A methionine sits at the last turn of a helix in our target, the UDP-N-acetylmuramoylalanyl-D-glutamyl-2,6-diaminopimelate-D-alanyl-D-alanine ligase of Vibrio. Our 90-residue minibinder meets this region with helices and strands. Every structure and binding effect here is computed, and none is measured.

The target: MQKKLSATRVQTFALENSQAEFYAAKIEVDEDGCALFHLHSPFGMAEIKLNIVGKHNVANAVASAAITLNMGVPMPQVIEGLQAMQQVKGRVAVERLSPTIRLIDDTYNASVPAMKAAADLLSTFSGKRWLVLGYMAELGEESVELHRQVGQHAAQFSFEHVLTYGEDTKAISEETGGIHFEDHQSMLEYVEQNILLDSQSQHTLLVKGANSAQMGKVAAALKEKLK

The starting binder: DFYFKVEFEFRESKEEFIEIIEMAIAAFEAFVKYLRKKIKESGSGDSEDSKEIENFLDQLYKEFVKSAKKAIENSSGGIYTFHFSFYFRF

Predicted starting complex, target first:
Amino acid sequence: MQKKLSATRVQTFALENSQAEFYAAKIEVDEDGCALFHLHSPFGMAEIKLNIVGKHNVANAVASAAITLNMGVPMPQVIEGLQAMQQVKGRVAVERLSPTIRLIDDTYNASVPAMKAAADLLSTFSGKRWLVLGYMAELGEESVELHRQVGQHAAQFSFEHVLTYGEDTKAISEETGGIHFEDHQSMLEYVEQNILLDSQSQHTLLVKGANSAQMGKVAAALKEKLK
Amino acid sequence: DFYFKVEFEFRESKEEFIEIIEMAIAAFEAFVKYLRKKIKESGSGDSEDSKEIENFLDQLYKEFVKSAKKAIENSSGGIYTFHFSFYFRF
Repeated sequence: MQKKLSATRVQTFALENSQAEFYAAKIEVDEDGCALFHLHSPFGMAEIKLNIVGKHNVANAVASAAITLNMGVPMPQVIEGLQAMQQVKGRVAVERLSPTIRLIDDTYNASVPAMKAAADLLSTFSGKRWLVLGYMAELGEESVELHRQVGQHAAQFSFEHVLTYGEDTKAISEETGGIHFEDHQSMLEYVEQNILLDSQSQHTLLVKGANSAQMGKVAAALKEKLK
Repeated sequence: DFYFKVEFEFRESKEEFIEIIEMAIAAFEAFVKYLRKKIKESGSGDSEDSKEIENFLDQLYKEFVKSAKKAIENSSGGIYTFHFSFYFRF
């Protein structure tokens, strides 16, 4: 008697590789950082507008569509579900403080990959872009070099403002041409003064650092000062 | 009778895998809501067949979420395997 075996289906997906079975095309990112794209799949093509922040979520949506379409969920319901998602609590929080100012509070923790992803996200915004970083913690003897790697990655985007806090983040400000601060208050004063002097521009600020750097206090102060 | 099985293997960060699964749950939830609406619109919501379909949808949703949770908990070496098996007798 032949054993019944379930077939494992292996399918491919990619962000923009048209050789994959599931892929995205015509990716546009709106002013709030939410993507609009065309999903291509063996089940058809669909336009999808995400209401969660980050271009990286396009790839996540393509993978999720691959799972659910292969399970038999019809395309309209896949689209409806993906578009109904709202910002996940405890992840990247984007808040409009005024018509010209956005704050991205990403201050829960920090790692080299997370810092690089934060820079990638900030790079998708137009106007004046502020990378406001506290240190990464518990990195041991390689800490300065790991901070330098973050700085080297961020430097490729030519952010208009890079501000750093914590001794080892000097490597980041060195690589980016940014400004190092010895305390939160002087960092906050710099932001406030320079936004006031440039009040006609759009400003997007991303705040990140290890929990021990307490950059959440910086983000909270900015929310209060820049409304 | 209805049986299907799907298996996906992901080589993503844990954070990316969780995001993918959360989106998949959202899509599946929309599907379950759609099917419930169709049952109600047919005017057969109190029939024996309609109650059986509702039970099927509840079980299917619960098993999907359970499988997703297991995949997150049982990661090995940066590889996440999502297994979903479901059997239902109509």

Each mutant is built on the best design so far, the incumbent, and compared with it. Changes are always in the binder, and the residues they touch are the target's.

Q: We change phenylalanine 8 to tryptophan and methionine 23 to threonine. Phe8, on the first strand, rests on target Ala66 and Ile67; Met23, on the first helix, lies among Ile52, Asn57, Asn60, Ala61, Leu82 and Met85. Predicted gain, loss or no change?

A: A large loss, with no reliable binding geometry. Threonine probably lacks methionine's reach, and tryptophan may be too bulky.

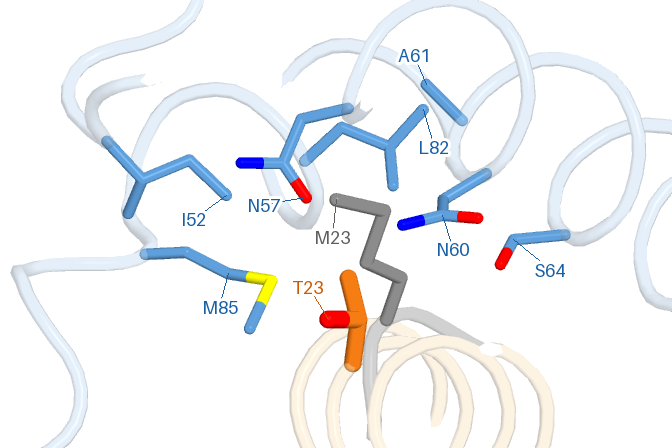
Methionine 23 to threonine, overlaid on the earlier pose near target Asn60, Leu82 and Met85, with the old side chain gray, the new orange and target residues blue. In every panel, a dashed line is a polar contact in that particular model; a bond that most other predictions lack is treated as absent in the text.

Q: Take alanine 24 to asparagine and alanine 26 to asparagine. Ala24 grazes target Ser64, Ile67 and Thr68, while Ala26 touches Met85. Is predicted binding stronger or weaker?

A: Much weaker, and the model cannot place the binder confidently. Asparagine suits helices poorly, and its amide may be costly to bury here.

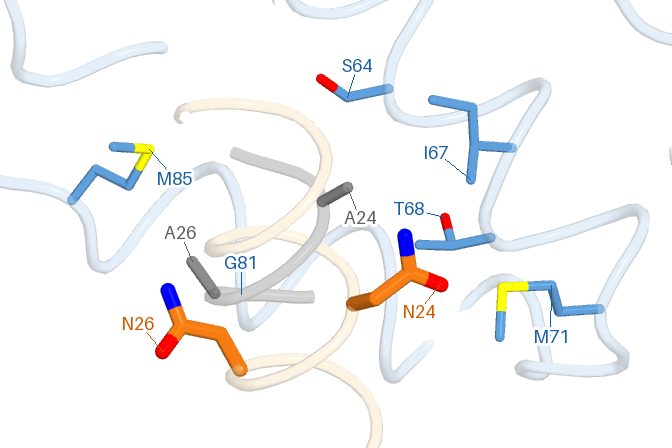
Both alanine to asparagine changes, overlaid on the earlier pose near target Ser64, Ile67, Thr68 and Met85.

Q: Lys5 brushes target Ser6 and Ala7, and Ala30 touches Glu80. Do lysine 5 to leucine and alanine 30 to valine disrupt the modelled association?

A: Yes. Leu5 makes a backbone hydrogen bond with Ala7 and Val30 adds Gly81, but binder Ala27 loses target Thr68. Branched valine may nudge the helix out of place.

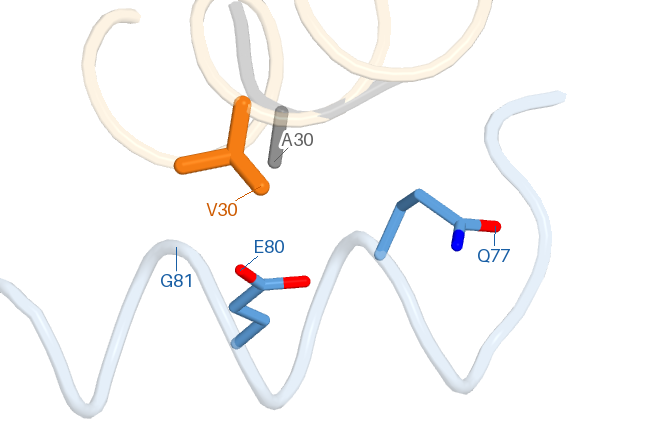
Alanine 30 to valine beside target Gln77, Glu80 and Gly81.

Q: Glu22 skims target Met85, and Ala30 sits against Glu80. With glutamate 22 to tryptophan and alanine 30 to tyrosine, is the mutant predicted to be affinity-enhancing, affinity-reducing or neutral?

A: Strongly affinity-reducing, with no convincing pose. The large rings may crowd the helix's binding face.

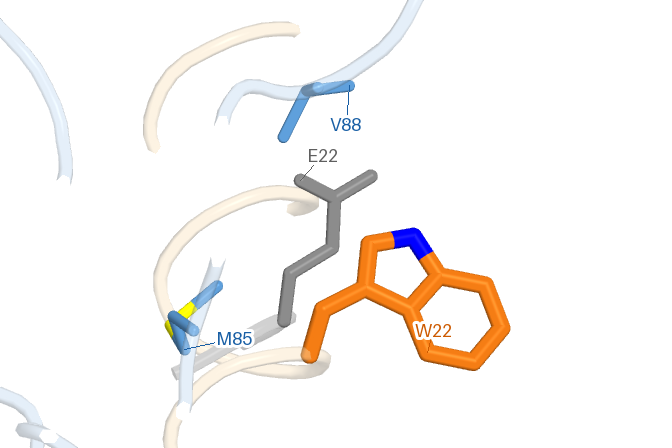
Glutamate 22 to tryptophan, overlaid on the earlier pose near target Met85 and Val88.

Q: Val6 touches target Met71, and Glu7 touches Thr8. Going by predicted binding, would we regret ordering valine 6 to glutamate with glutamate 7 to leucine?

A: Not really; it is about unchanged. Glu6 only grazes Asn70, and Leu7 finds no lasting partner. Binder Phe8 picks up target Met71 as binder Phe28 lets go, perhaps compensating. The incumbent stays.

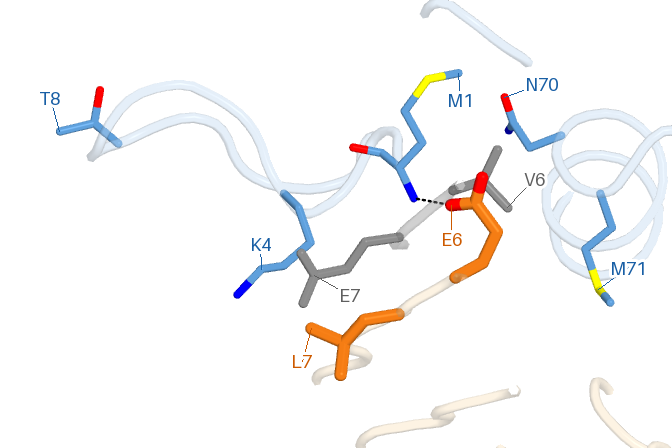
Valine 6 to glutamate and glutamate 7 to leucine near target Thr8, Asn70 and Met71.

Q: Try tyrosine 3 to tryptophan, alanine 24 to glutamate and phenylalanine 31 to tryptophan. Tyr3 brushes target Lys4; Ala24 grazes Ser64, Ile67 and Thr68; Phe31 covers Val73, Pro74 and Gln77. Computed gain, loss or no change?

A: A large loss, without a trustworthy pose. Any change could be responsible, but this and the asparagine mutant suggest that position 24 has little room for larger polar groups.

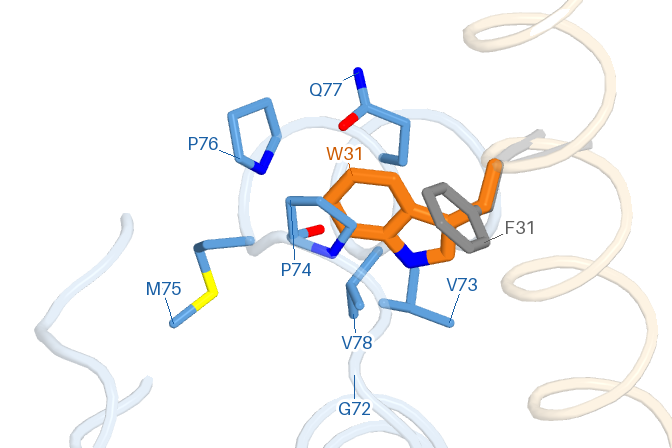
Phenylalanine 31 to tryptophan, overlaid on the earlier pose near target Val73, Pro74 and Gln77.

Q: Glu7 touches target Thr8, and binder Phe82, on the second strand, just reaches Ile67. After glutamate 7 to lysine and phenylalanine 82 to leucine, is predicted binding stronger or weaker?

A: Stronger, and both changes carry forward. Lys7 only brushes Arg9, but Leu82 and binder Phe64 now press against target Ile67, although binder Phe28 loses Val73. The smaller leucine may let the core settle around Ile67.

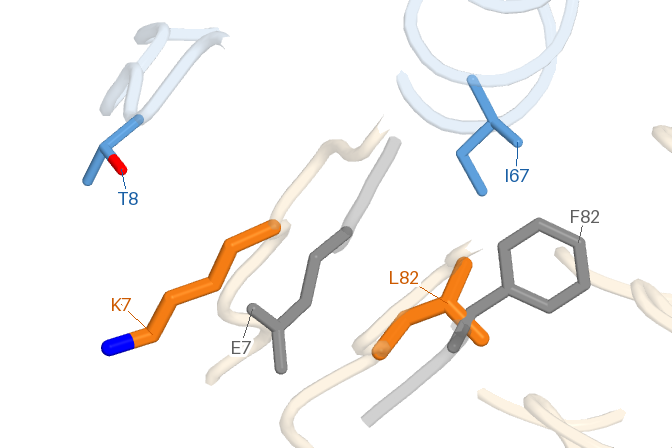
Glutamate 7 to lysine and phenylalanine 82 to leucine, with target Thr8 and Ile67.

Q: Phe4 lies against target Leu5 and Met71, and Glu16 grazes Asn60. Do phenylalanine 4 to valine and glutamate 16 to glutamine disrupt the predicted association?

A: No, they promote it, giving a new incumbent. Val4 merely skims Asn70 and Met71, while Gln16 nestles against Asn60 and hydrogen-bonds to it. An amide both donates and accepts hydrogen bonds, which may suit this asparagine, though neither change is tested alone.

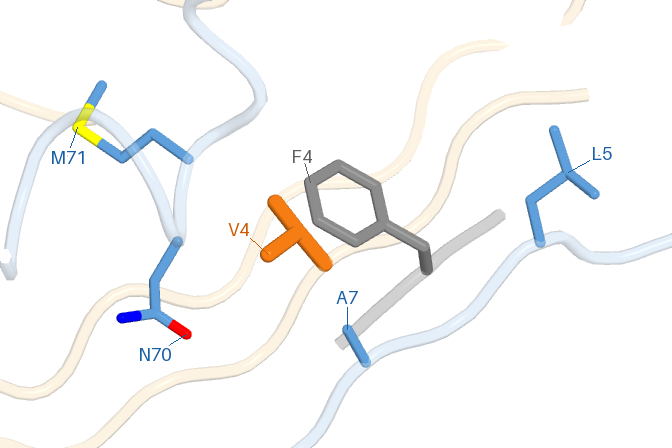
Phenylalanine 4 to valine near target Leu5, Asn70 and Met71.

Q: Phe8 now contacts target Gln11, Ala66, Ile67 and Asn70, and Phe28 contacts Met71. How would you classify the predicted effect of phenylalanine 8 to serine with phenylalanine 28 to methionine?

A: Affinity-reducing. Met28 keeps Met71, but Ser8 only grazes Ile67. The binder shifts, bringing its Val4 and Val6 onto target Met71. With both tryptophan and serine in losing mutants, phenylalanine may be the size that fits position 8.

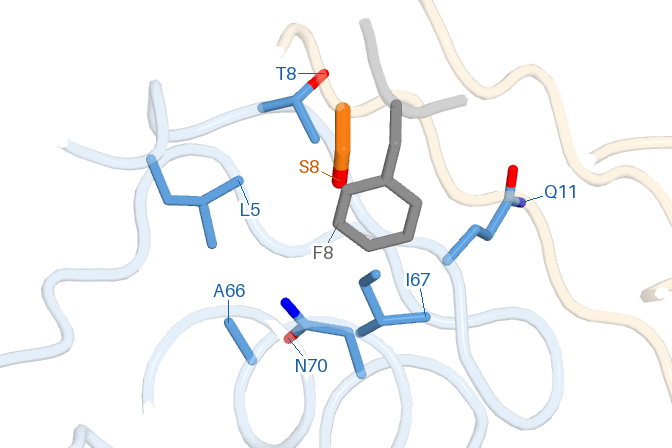
Phenylalanine 8 to serine near target Gln11, Ala66, Ile67 and Asn70.

Q: Ser13, in a loop, brushes target Ser111, and Met23 fills its pocket from Ile52 to Met85. Would the prediction make us regret serine 13 to arginine with methionine 23 to alanine?

A: Probably; modelled binding gets worse. Arg13 has no steady partner, Ala23 keeps only Met85, and binder Ile20 loses its backbone hydrogen bond to target Ser64. Like threonine, alanine seems too short for this pocket.

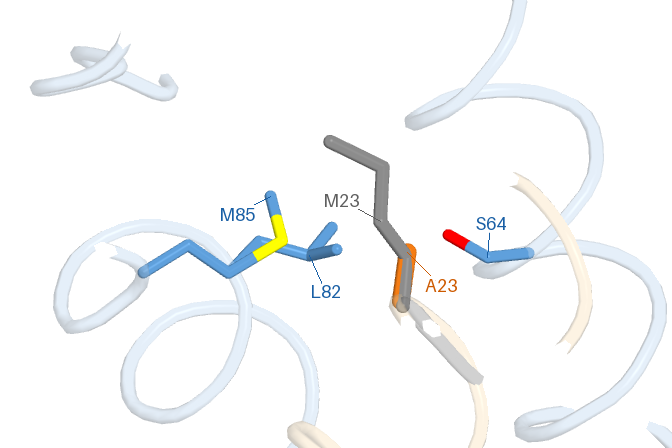
Methionine 23 to alanine near target Ser64, Leu82 and Met85, with the old binder overlaid on the new pose.

Q: Consider alanine 27 to valine, alanine 30 to lysine and phenylalanine 64 to leucine. Ala27 touches target Thr68 and Val78; Ala30, Gln77 and Glu80; Phe64, on the second helix, Ile67 and Met71. Predicted gain, loss or no change?

A: A gain, and all three carry forward. Val27 adds Gly81 and Leu82, probably filling spare room. Lys30 lies along Glu80, Gly81 and Ala84, where its flexible chain may fit better than valine or tyrosine. Leu64 keeps Met71.

The pose shifts too. Binder Phe2 gains Gly72 and Ala24 settles on Ile67. Met23 gains Ser64 but leaves Ile52 and Asn57, and Ala26 leaves Met85.

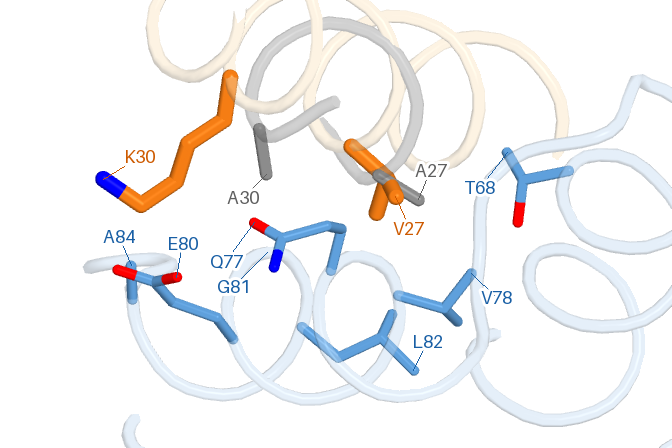
Alanine 27 to valine and alanine 30 to lysine near target Thr68, Val78, Glu80, Gly81 and Leu82.

Q: Phe2 rests on target Met71 and Gly72, while Tyr3 brushes Lys4, Leu5 and Ser6. With phenylalanine 2 to leucine and tyrosine 3 to aspartate, is expected binding stronger or weaker?

A: Weaker. Asp3 makes backbone hydrogen bonds with Leu5 and Ala7, but Leu2 moves to Leu5, and binder Leu60 also leaves Met71. Uncovering that methionine may outweigh the new bonds.

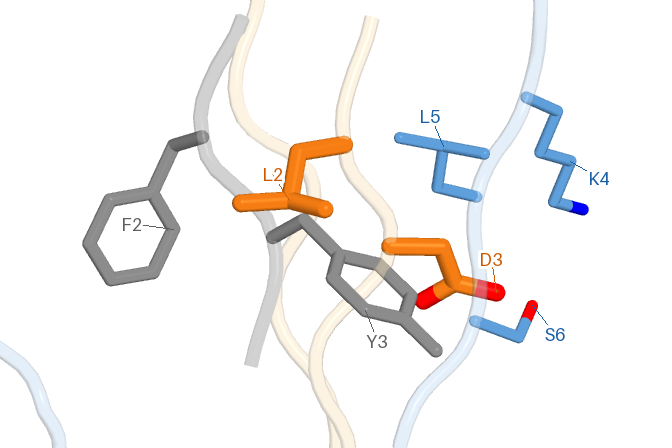
Phenylalanine 2 to leucine and tyrosine 3 to aspartate near target Lys4, Leu5 and Ser6, with the old binder overlaid on the new pose.

Q: Tyr3 skims target Lys4 through Ser6, Lys5 skims Ala7 and Thr8, and Lys62 has no steady partner. Do tyrosine 3 to aspartate, lysine 5 to isoleucine and lysine 62 to aspartate disrupt the computed association?

A: Yes. Asp3 forms a salt bridge with Lys4, Ile5 brushes Ser6 through Arg9, and Asp62 stays free. Binder Phe2 loses Gly72 and Leu60 loses Met71, which an exposed salt bridge may not repay.

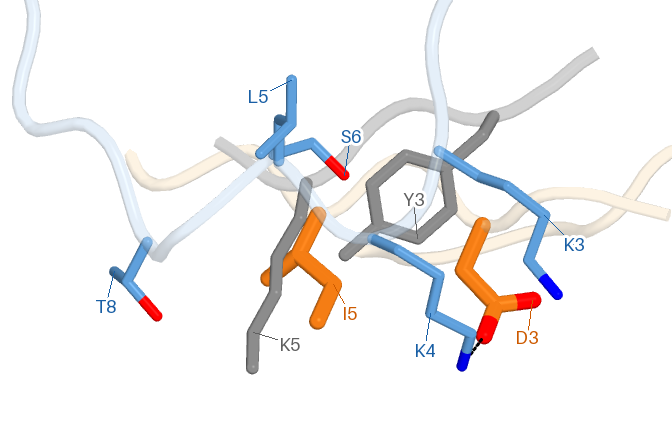
Tyrosine 3 to aspartate and lysine 5 to isoleucine near target Lys4, Ser6 and Thr8.

Q: Combine phenylalanine 2 to leucine, lysine 5 to isoleucine and lysine 62 to aspartate. Phe2 covers target Met71 and Gly72, Lys5 grazes Ala7 and Thr8, and Lys62 is free. Is the prediction affinity-enhancing, affinity-reducing or neutral?

A: Affinity-reducing. Ile5 gains packing with Thr8 and a backbone hydrogen bond to Arg9, and Asp62 remains unpartnered. Leu2 again trades Met71 and Gly72 for Leu5, possibly the costlier exchange.

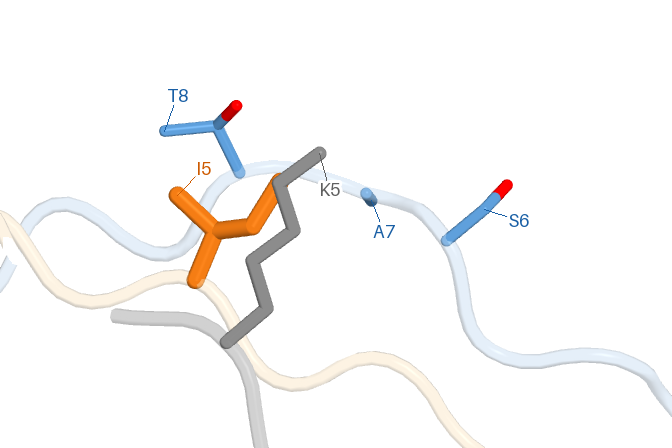
Lysine 5 to isoleucine beside target Ser6, Ala7 and Thr8.

Q: Take just phenylalanine 2 to leucine and lysine 5 to isoleucine, starting from those same contacts. Would we regret that order, on predicted binding?

A: Probably; it also falls below the incumbent, so the loss does not require Asp62. Ile5 touches Thr8 and makes backbone hydrogen bonds with Ala7 and Arg9, while Leu2 again sits on Leu5. Position 2 may need its ring to hold Met71 and Gly72.

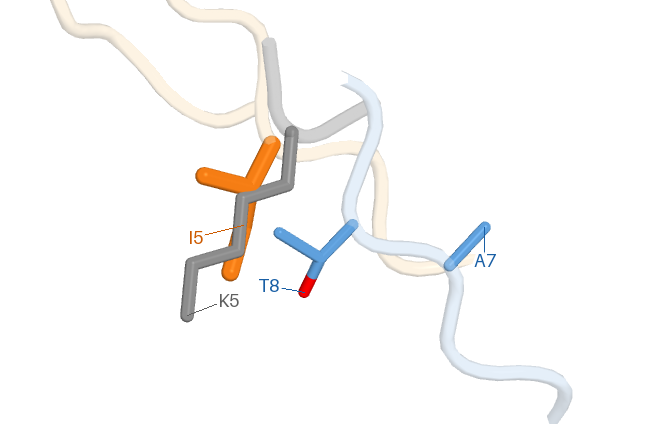
Lysine 5 to isoleucine near target Ala7 and Thr8, with the old binder overlaid on the new pose.

The best design carries Val4, Lys7, Gln16, Val27, Lys30, Leu64 and Leu82. It is predicted to bind far better than the start, with a confidently modelled interface.

Its sequence: DFYVKVKFEFRESKEQFIEIIEMAIAVFEKFVKYLRKKIKESGSGDSEDSKEIENFLDQLYKELVKSAKKAIENSSGGIYTLHFSFYFRF

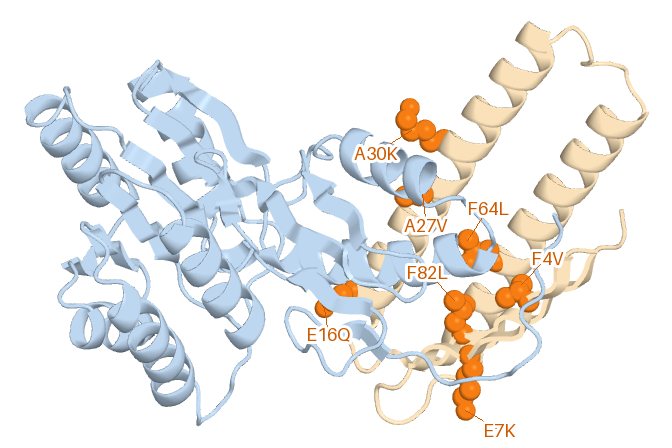
The final complex, with the target pale blue, the binder pale orange and the changed side chains as orange spheres.

So what does this target want? The predictions favor nonpolar cover for its Met71, from binder Phe2, Phe28, Leu60, Leu64 and Phe84, and for its Ile67, from binder Phe8, Phe10, Ala24 and Leu82. Along the binder's first helix they favor long methionine at 23, compact valine at 27 and flexible lysine at 30, with Phe31 over target Val73 and Pro74. At the polar edge, binder Gln16 and Glu19 hydrogen-bond to target Asn60, and Glu19 and Glu22 form salt bridges with target Arg91.

Because the changes come in groups, the warnings are inferences. The predictions argue against shortening binder position 23, resizing 8, putting polar groups at 24, adding large rings along the first helix, and trading contact with target Met71 and Gly72 for bonds to the target's N-terminal loop.